Q: What surface of the target does the binder cover?

A: The target is an acylphosphatase from Gemmatimonadota. The binder, a nanobody, covers a glycine-rich loop, the helix that follows it and a neighbouring loop with an exposed arginine. All structures and binding verdicts here come from computation rather than experiment.

Q: These are the sequences, numbered straight along each chain without an antibody scheme.

Target: MESIHIEIRGRVQGVGFRWFVVEKAEELSLAGWVRNTSHGSVEIAAAGQRDALERFEAAMKPGPRGARVEEVRRLAAITPDSLPARFEIVR

Starting nanobody: QVQLAESGGGLVQPGGSLRLSCSASGGRLDFKYVGWYRQAPGKQRELVASIDDDGEPITNYADSVKGRFTISRDNVEKRVYLEMNNLKPEDTAVYYCNARRRGAEYWGQGTQVTVSS

Predicted complex (target, then binder):
Amino acid sequence: MESIHIEIRGRVQGVGFRWFVVEKAEELSLAGWVRNTSHGSVEIAAAGQRDALERFEAAMKPGPRGARVEEVRRLAAITPDSLPARFEIVR
Amino acid sequence: QVQLAESGGGLVQPGGSLRLSCSASGGRLDFKYVGWYRQAPGKQRELVASIDDDGEPITNYADSVKGRFTISRDNVEKRVYLEMNNLKPEDTAVYYCNARRRGAEYWGQGTQVTVSS
Repeated sequence: MESIHIEIRGRVQGVGFRWFVVEKAEELSLAGWVRNTSHGSVEIAAAGQRDALERFEAAMKPGPRGARVEEVRRLAAITPDSLPARFEIVR
Repeated sequence: QVQLAESGGGLVQPGGSLRLSCSASGGRLDFKYVGWYRQAPGKQRELVASIDDDGEPITNYADSVKGRFTISRDNVEKRVYLEMNNLKPEDTAVYYCNARRRGAEYWGQGTQVTVSS
């Protein structure tokens, strides 16, 4: 089980991005969470099989309809076991 | 099972106003994300206005409609509105209501807005 921890920057809040993330994570059987940050980005931590995480990250680049993703940044590593088994939106 | 329906479209002169309404029937209506999109002939469907409300609502507007359009929702009547003021010919399009929740996305059938002299 591997993990990713990323921040998505652009016009990404208020466009249904978190719900899109949950949809993709459930399709790919990922554990983790997503949140809106106070500075206008979306932060994601996800854990699962390597190929599922790769497909998940690839889906974040276009994002949902209405979003404009300008940058996807890697953040500090997170231990997979620390992540919620049911993927959730957090604050 | 959930069905979204738009209303309030029509023909209006430049500078005029319209108010679109979106409602849902069937299924559950606990949507945290709602939005209005539009599609003009030959163009892709684009975001017009949206509300993403998880206890702290965040709205977003396309640059072309800021200051002229207002999105709102009525949680008692289960409706989402788009107030459109100072309409321009460029606003001519089919307007679609969109809603998202965990595991699902819904679209309405659309309502035509035509801005012409």

How do they meet?

A: The binder's CDR2 lies along target Q13, G14 and R18. CDR1 rests on target W19, CDR3 reaches the helix's E23 and E26, and framework residues surround target R65. Each mutant changes the binder and is compared with the incumbent, the best design so far.

Q: Could D52N give the binder a tighter hold on the target?

A: No, the predicted hold is far looser. In CDR2, D52 packs against target G14, hydrogen-bonds to W19 and forms a salt bridge with R18. Asparagine is similar in shape but uncharged, and the mutant has no reliable pose, which suggests the charge matters.

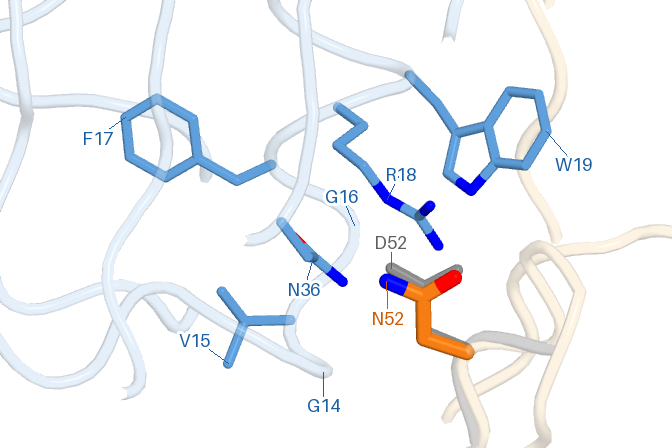
D52N laid onto the earlier pose near target G14, R18 and W19, with the old side chain gray, the new one orange and target residues blue. Each close-up shows one of several predicted models, with close polar atoms joined by dashes; the text counts only contacts that most of the models share.

Q: True or false: K32Y changes binding very little.

A: False; predicted binding improves greatly, and this becomes the incumbent. Both side chains at this CDR1 position touch target W19, but an aromatic ring probably suits the tryptophan better than a flexible, charged chain. Other contacts adjust too. Binder D52 gains hydrogen bonds to the backbone of target G14 and V15, while binder R100 leaves target W19 and E23.

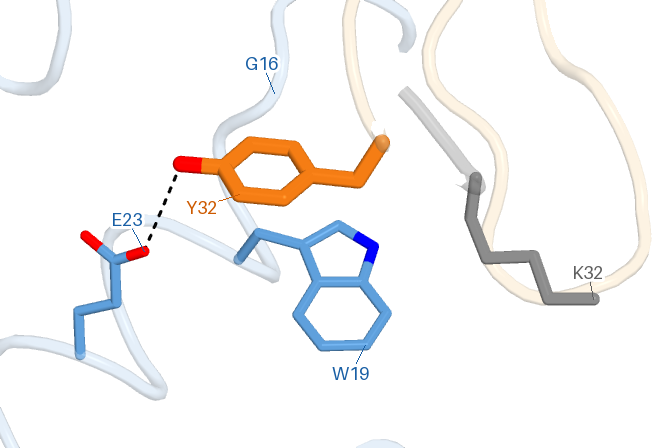
K32Y beside target G16, W19 and E23.

Q: Is Y32V/R100S/R102G/G103N likely to make the binder stickier?

A: No, likely much less sticky, with no dependable pose. The mutations remove the ring on target W19, the arginine now bonded to target V15 and R65, and the salt bridge to target E26. They also replace a glycine whose backbone bonds to target E23. The blame cannot be assigned to any one.

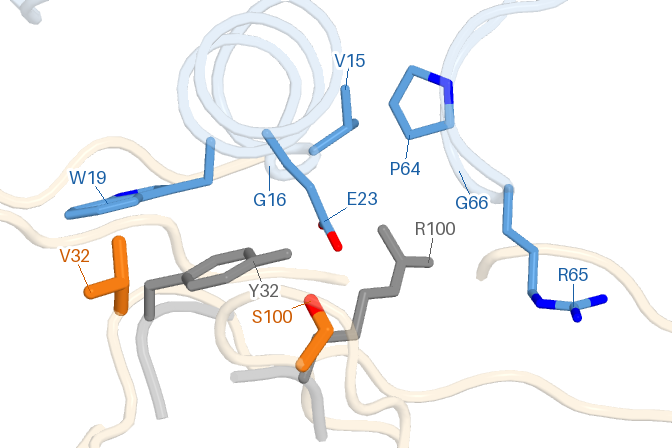
R100S and Y32V near target V15, W19 and R65.

Q: Does R100N bind less or more avidly than the incumbent?

A: Far less avidly, by prediction. R100 in CDR3 packs against target R65, despite their like charges, and hydrogen-bonds to the backbone of V15 and R65. Asparagine keeps no lasting contact, probably because it is too short, and binder Y37 also loses its bond to target R65.

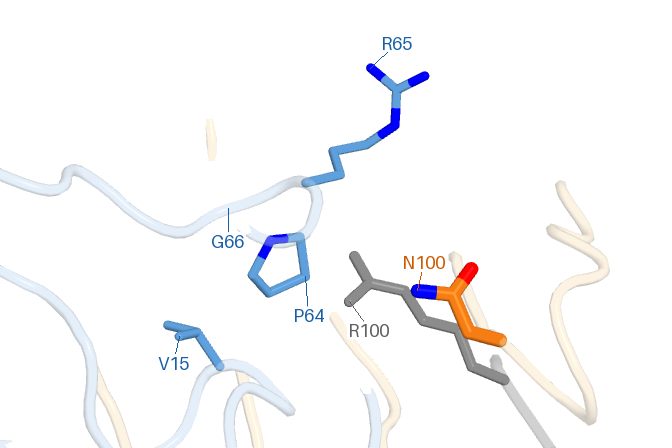
R100N near target V15, P64, R65 and G66.

Q: Rank R102K against the incumbent: which binds more strongly?

A: Neither; they look equivalent in the predictions, so the incumbent stays. Lysine keeps this CDR3 position's salt bridge with target E26, suggesting that either long, positive side chain serves.

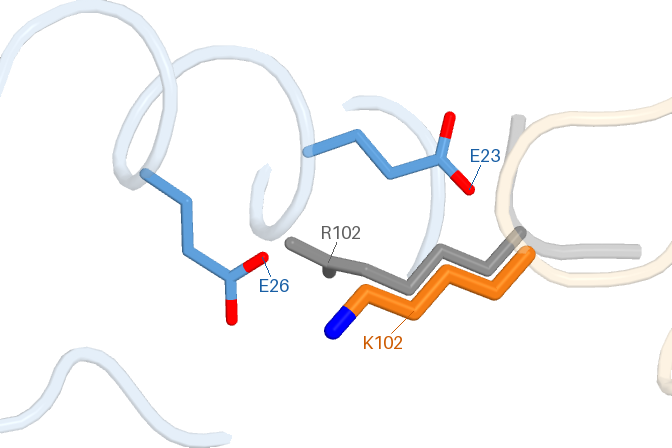
R102K beside target E23 and E26.

Q: Tell me what Y33D/S50T/R102G/G103S does to affinity.

A: It lowers predicted affinity sharply, and the pose becomes uncertain. In the incumbent, Y33 packs on target V15, S50 bonds to the backbone of target G14, and R102 and G103 hold the helix's glutamates. An acid beside valine or the lost salt bridge could each hurt, but this mutant cannot separate them.

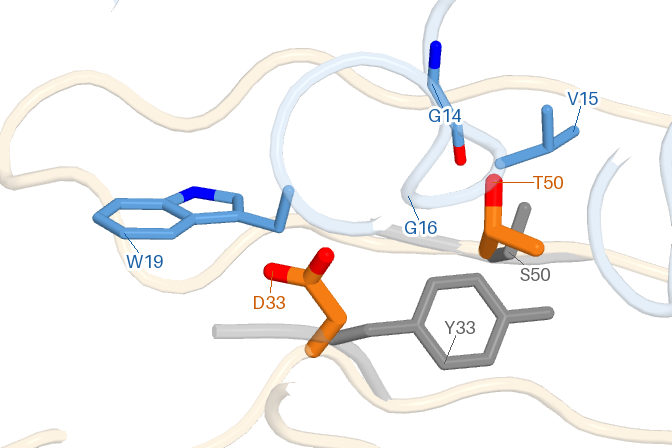
Y33D and S50T laid onto the earlier pose near target G14, V15, G16 and W19.

Q: Could T59N tighten the hold?

A: No, the modelled hold is much looser, with no trustworthy pose. T59 in CDR2 only grazes target Q13 and G14, so its contacts do not explain the loss.

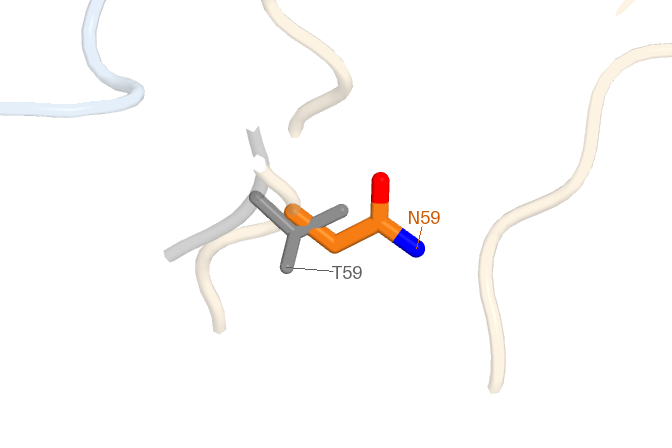
T59N, with no target residue close enough to be drawn.

Q: True or false: R102N makes little difference to binding.

A: False; computed binding deteriorates badly, and no convincing pose emerges. Asparagine is short and neutral, so it cannot replace the salt bridge to target E26. Since lysine is tolerated, positive charge with enough reach seems to be the requirement.

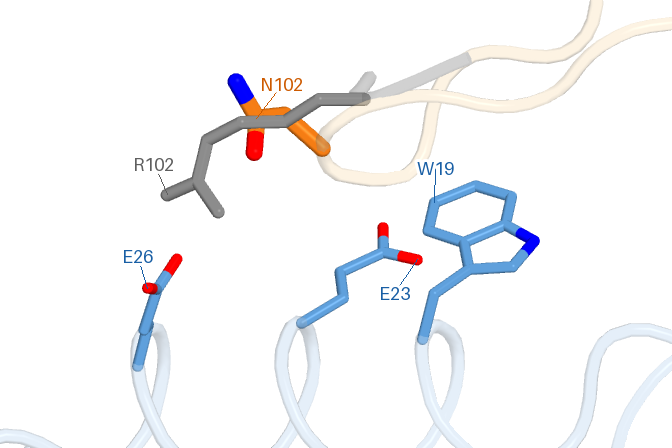
R102N near target W19, E23 and E26.

Q: Is Y32F/D53N/T59P/R102K likely to be stickier?

A: No, likely far less sticky, and its placement is unresolved. R102K alone is neutral, so suspicion falls on the others. Y32F removes a hydroxyl beside target W19, D53N alters a residue whose backbone bonds to that tryptophan, and T59P constrains the chain at an apparently sensitive position. None is isolated here.

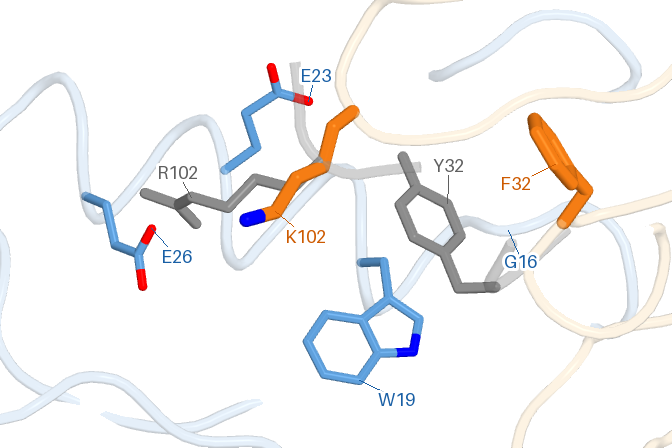
R102K and Y32F near target W19, E23 and E26.

Q: Does Y32R bind less or more avidly?

A: Much less avidly, in the model. Arginine still touches target W19, but the pose shifts. Binder Y33 gains contacts with target G14, G16 and W19, while binder Y37 loses target R65 and G66. With both lysine and arginine trailing tyrosine, this site appears to prefer a neutral ring to a long cation.

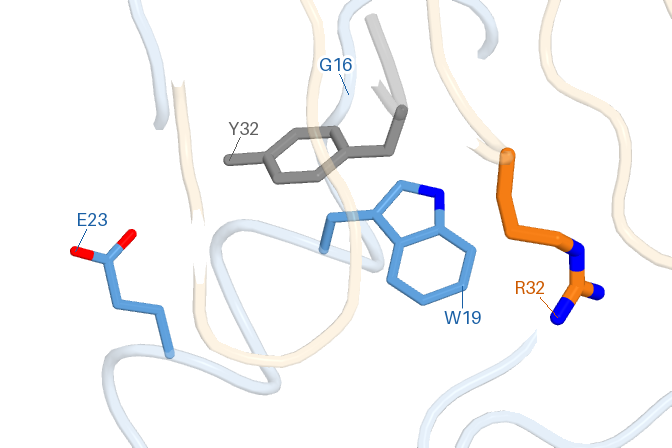
Y32R beside target G16, W19 and E23.

Q: Rank I58T against the incumbent.

A: The mutant appears stronger in the predictions and becomes the incumbent. In CDR2, threonine packs on target Q13 and G14 just as isoleucine does. A smaller, polar side chain may suit this polar edge, but the contacts do not explain the gain. Binder Y37 actually loses its bond to target R65, and binder E56 its salt bridge to target R91.

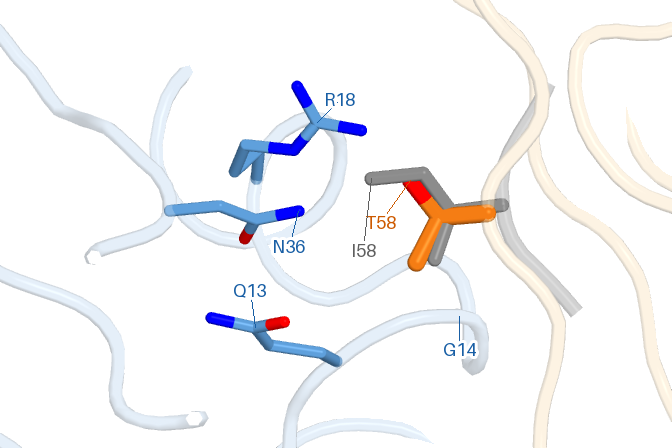
I58T near target Q13, G14, R18 and N36.

Q: What does D54A do to affinity?

A: It lowers expected affinity steeply, leaving no credible pose. D54 in CDR2 forms salt bridges with target R18 and R91, packs on W19 and bonds to R91 through its backbone. Alanine cannot pair with those arginines, which probably matters in this incumbent.

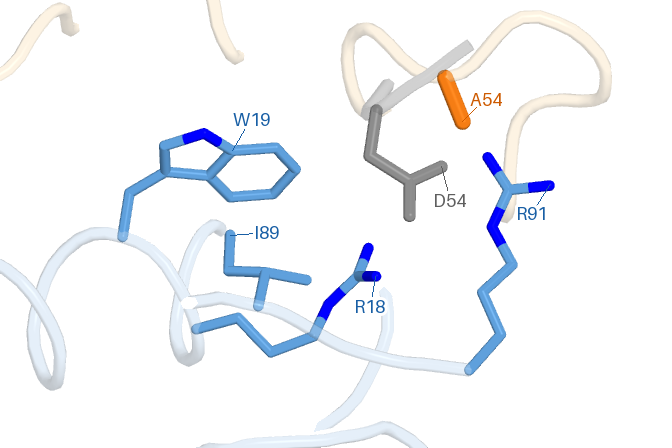
D54A laid onto the earlier pose near target R18, W19, I89 and R91.

Q: Could T58D give a tighter hold?

A: No, a far looser one is predicted. Aspartate keeps target G14 and adds a hydrogen bond to N36, but loses the packing on Q13. Both isoleucine and threonine do better, so an uncharged, branched side chain may fit best.

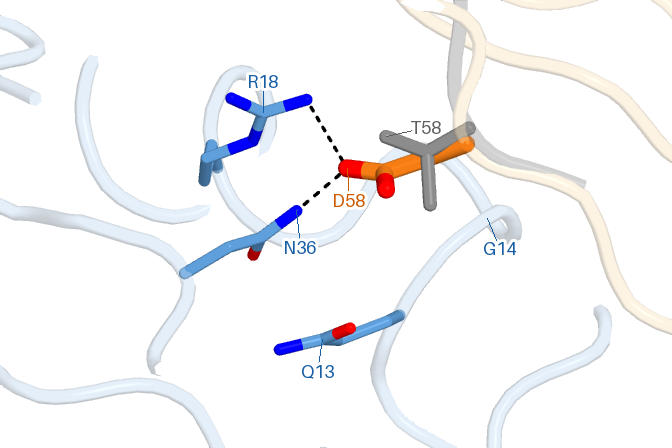
T58D near target Q13, G14, R18 and N36.

Q: True or false: D53Y/D54E/T59R/G103S barely changes binding.

A: False; predicted binding falls heavily, and the complex has no clear arrangement. D54E keeps the charge facing target R18 and R91 but lengthens the side chain. The other mutations add bulk where the binder only brushes target W19, the Q13 and G14 stretch, and E23. Crowding is plausible, though no single cause is established.

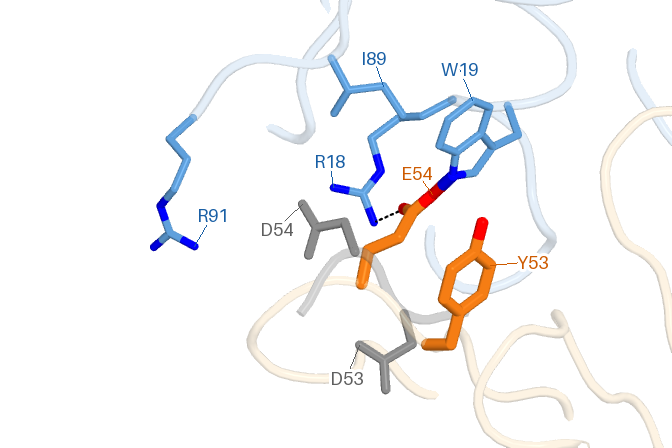
D54E and D53Y near target R18, W19, I89 and R91.

Q: Is R28F/L29I/D54A/R102K likely to make the binder stickier?

A: Yes, likely stickier, and it becomes the incumbent. A54 gives up the salt bridges to target R18 and R91 and packs on W19 and I89. K102 keeps target E26, and the backbone of binder D53 regains its bond to target W19. Positions 28 and 29 in CDR1 have no lasting target contact before or after.

D54A alone fares badly, so its effect depends on the accompanying mutations. The CDR1 changes might reshape their loop, but that is only an inference.

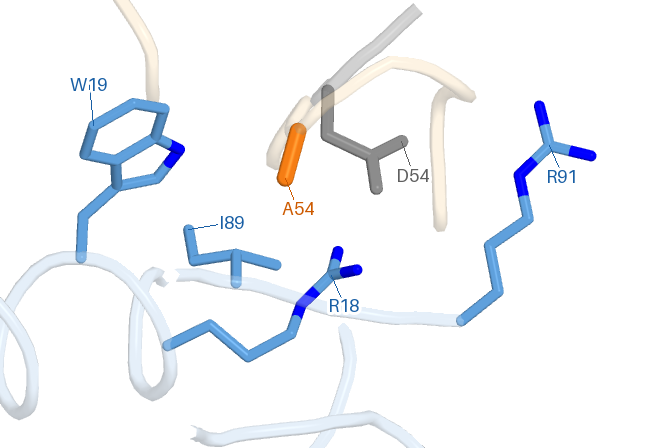
D54A near target R18, W19, I89 and R91.

Q: Does Y32V/D52T/K102Y/G103R bind less or more avidly?

A: Far less avidly, according to the prediction, which finds no secure pose. The mutant loses the ring on target W19, the salt bridge to target E26, and the aspartate that grips target R18 and the backbone from G14 to G16. It also puts a large side chain near target E23. Several of these could contribute.

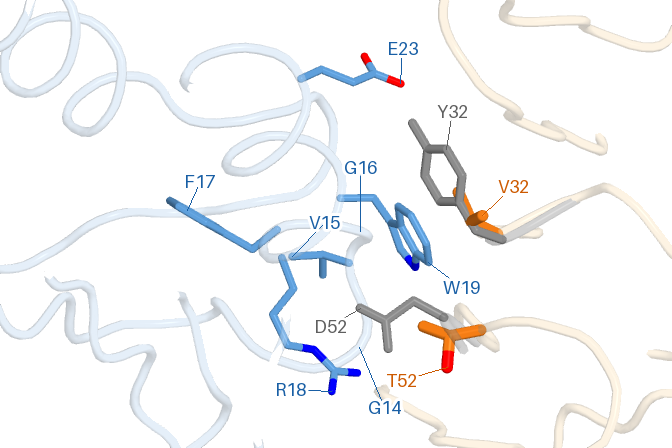
D52T and Y32V laid onto the earlier pose near target G14, G16, R18 and W19.

Q: Which design comes out best overall?

A: The one carrying R28F/L29I/K32Y/D54A/I58T/R102K. It is predicted to bind far better than the start, with a confidently modelled interface.

Its sequence: QVQLAESGGGLVQPGGSLRLSCSASGGFIDFYYVGWYRQAPGKQRELVASIDDAGEPTTNYADSVKGRFTISRDNVEKRVYLEMNNLKPEDTAVYYCNARRKGAEYWGQGTQVTVSS

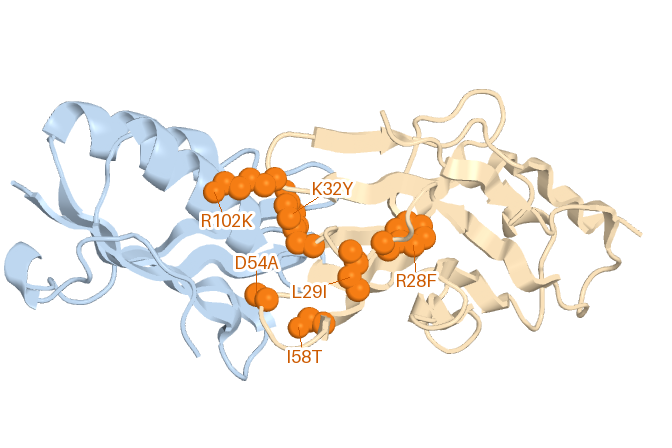
The final complex, with the target pale blue, the binder pale orange and side chains that differ from the start as orange spheres.

Q: What does this target want from a binder?

A: The predictions favor aspartate at binder position 52, against the target's glycine-rich loop and R18, and tyrosine at 32, against target W19. They favor arginine at 100, reaching the backbone of target V15 and R65, arginine or lysine at 102 for target E26, and threonine at 58 beside target Q13. Binder Y33, S50 and N60 also line the glycine-rich loop, and Y37 and W107 flank target R65, though none is changed alone.

They disfavor asparagine at 52, 59, 100 or 102, a long cation at 32 and aspartate at 58. At 54 they favor keeping aspartate, unless alanine comes with its accompanying mutations.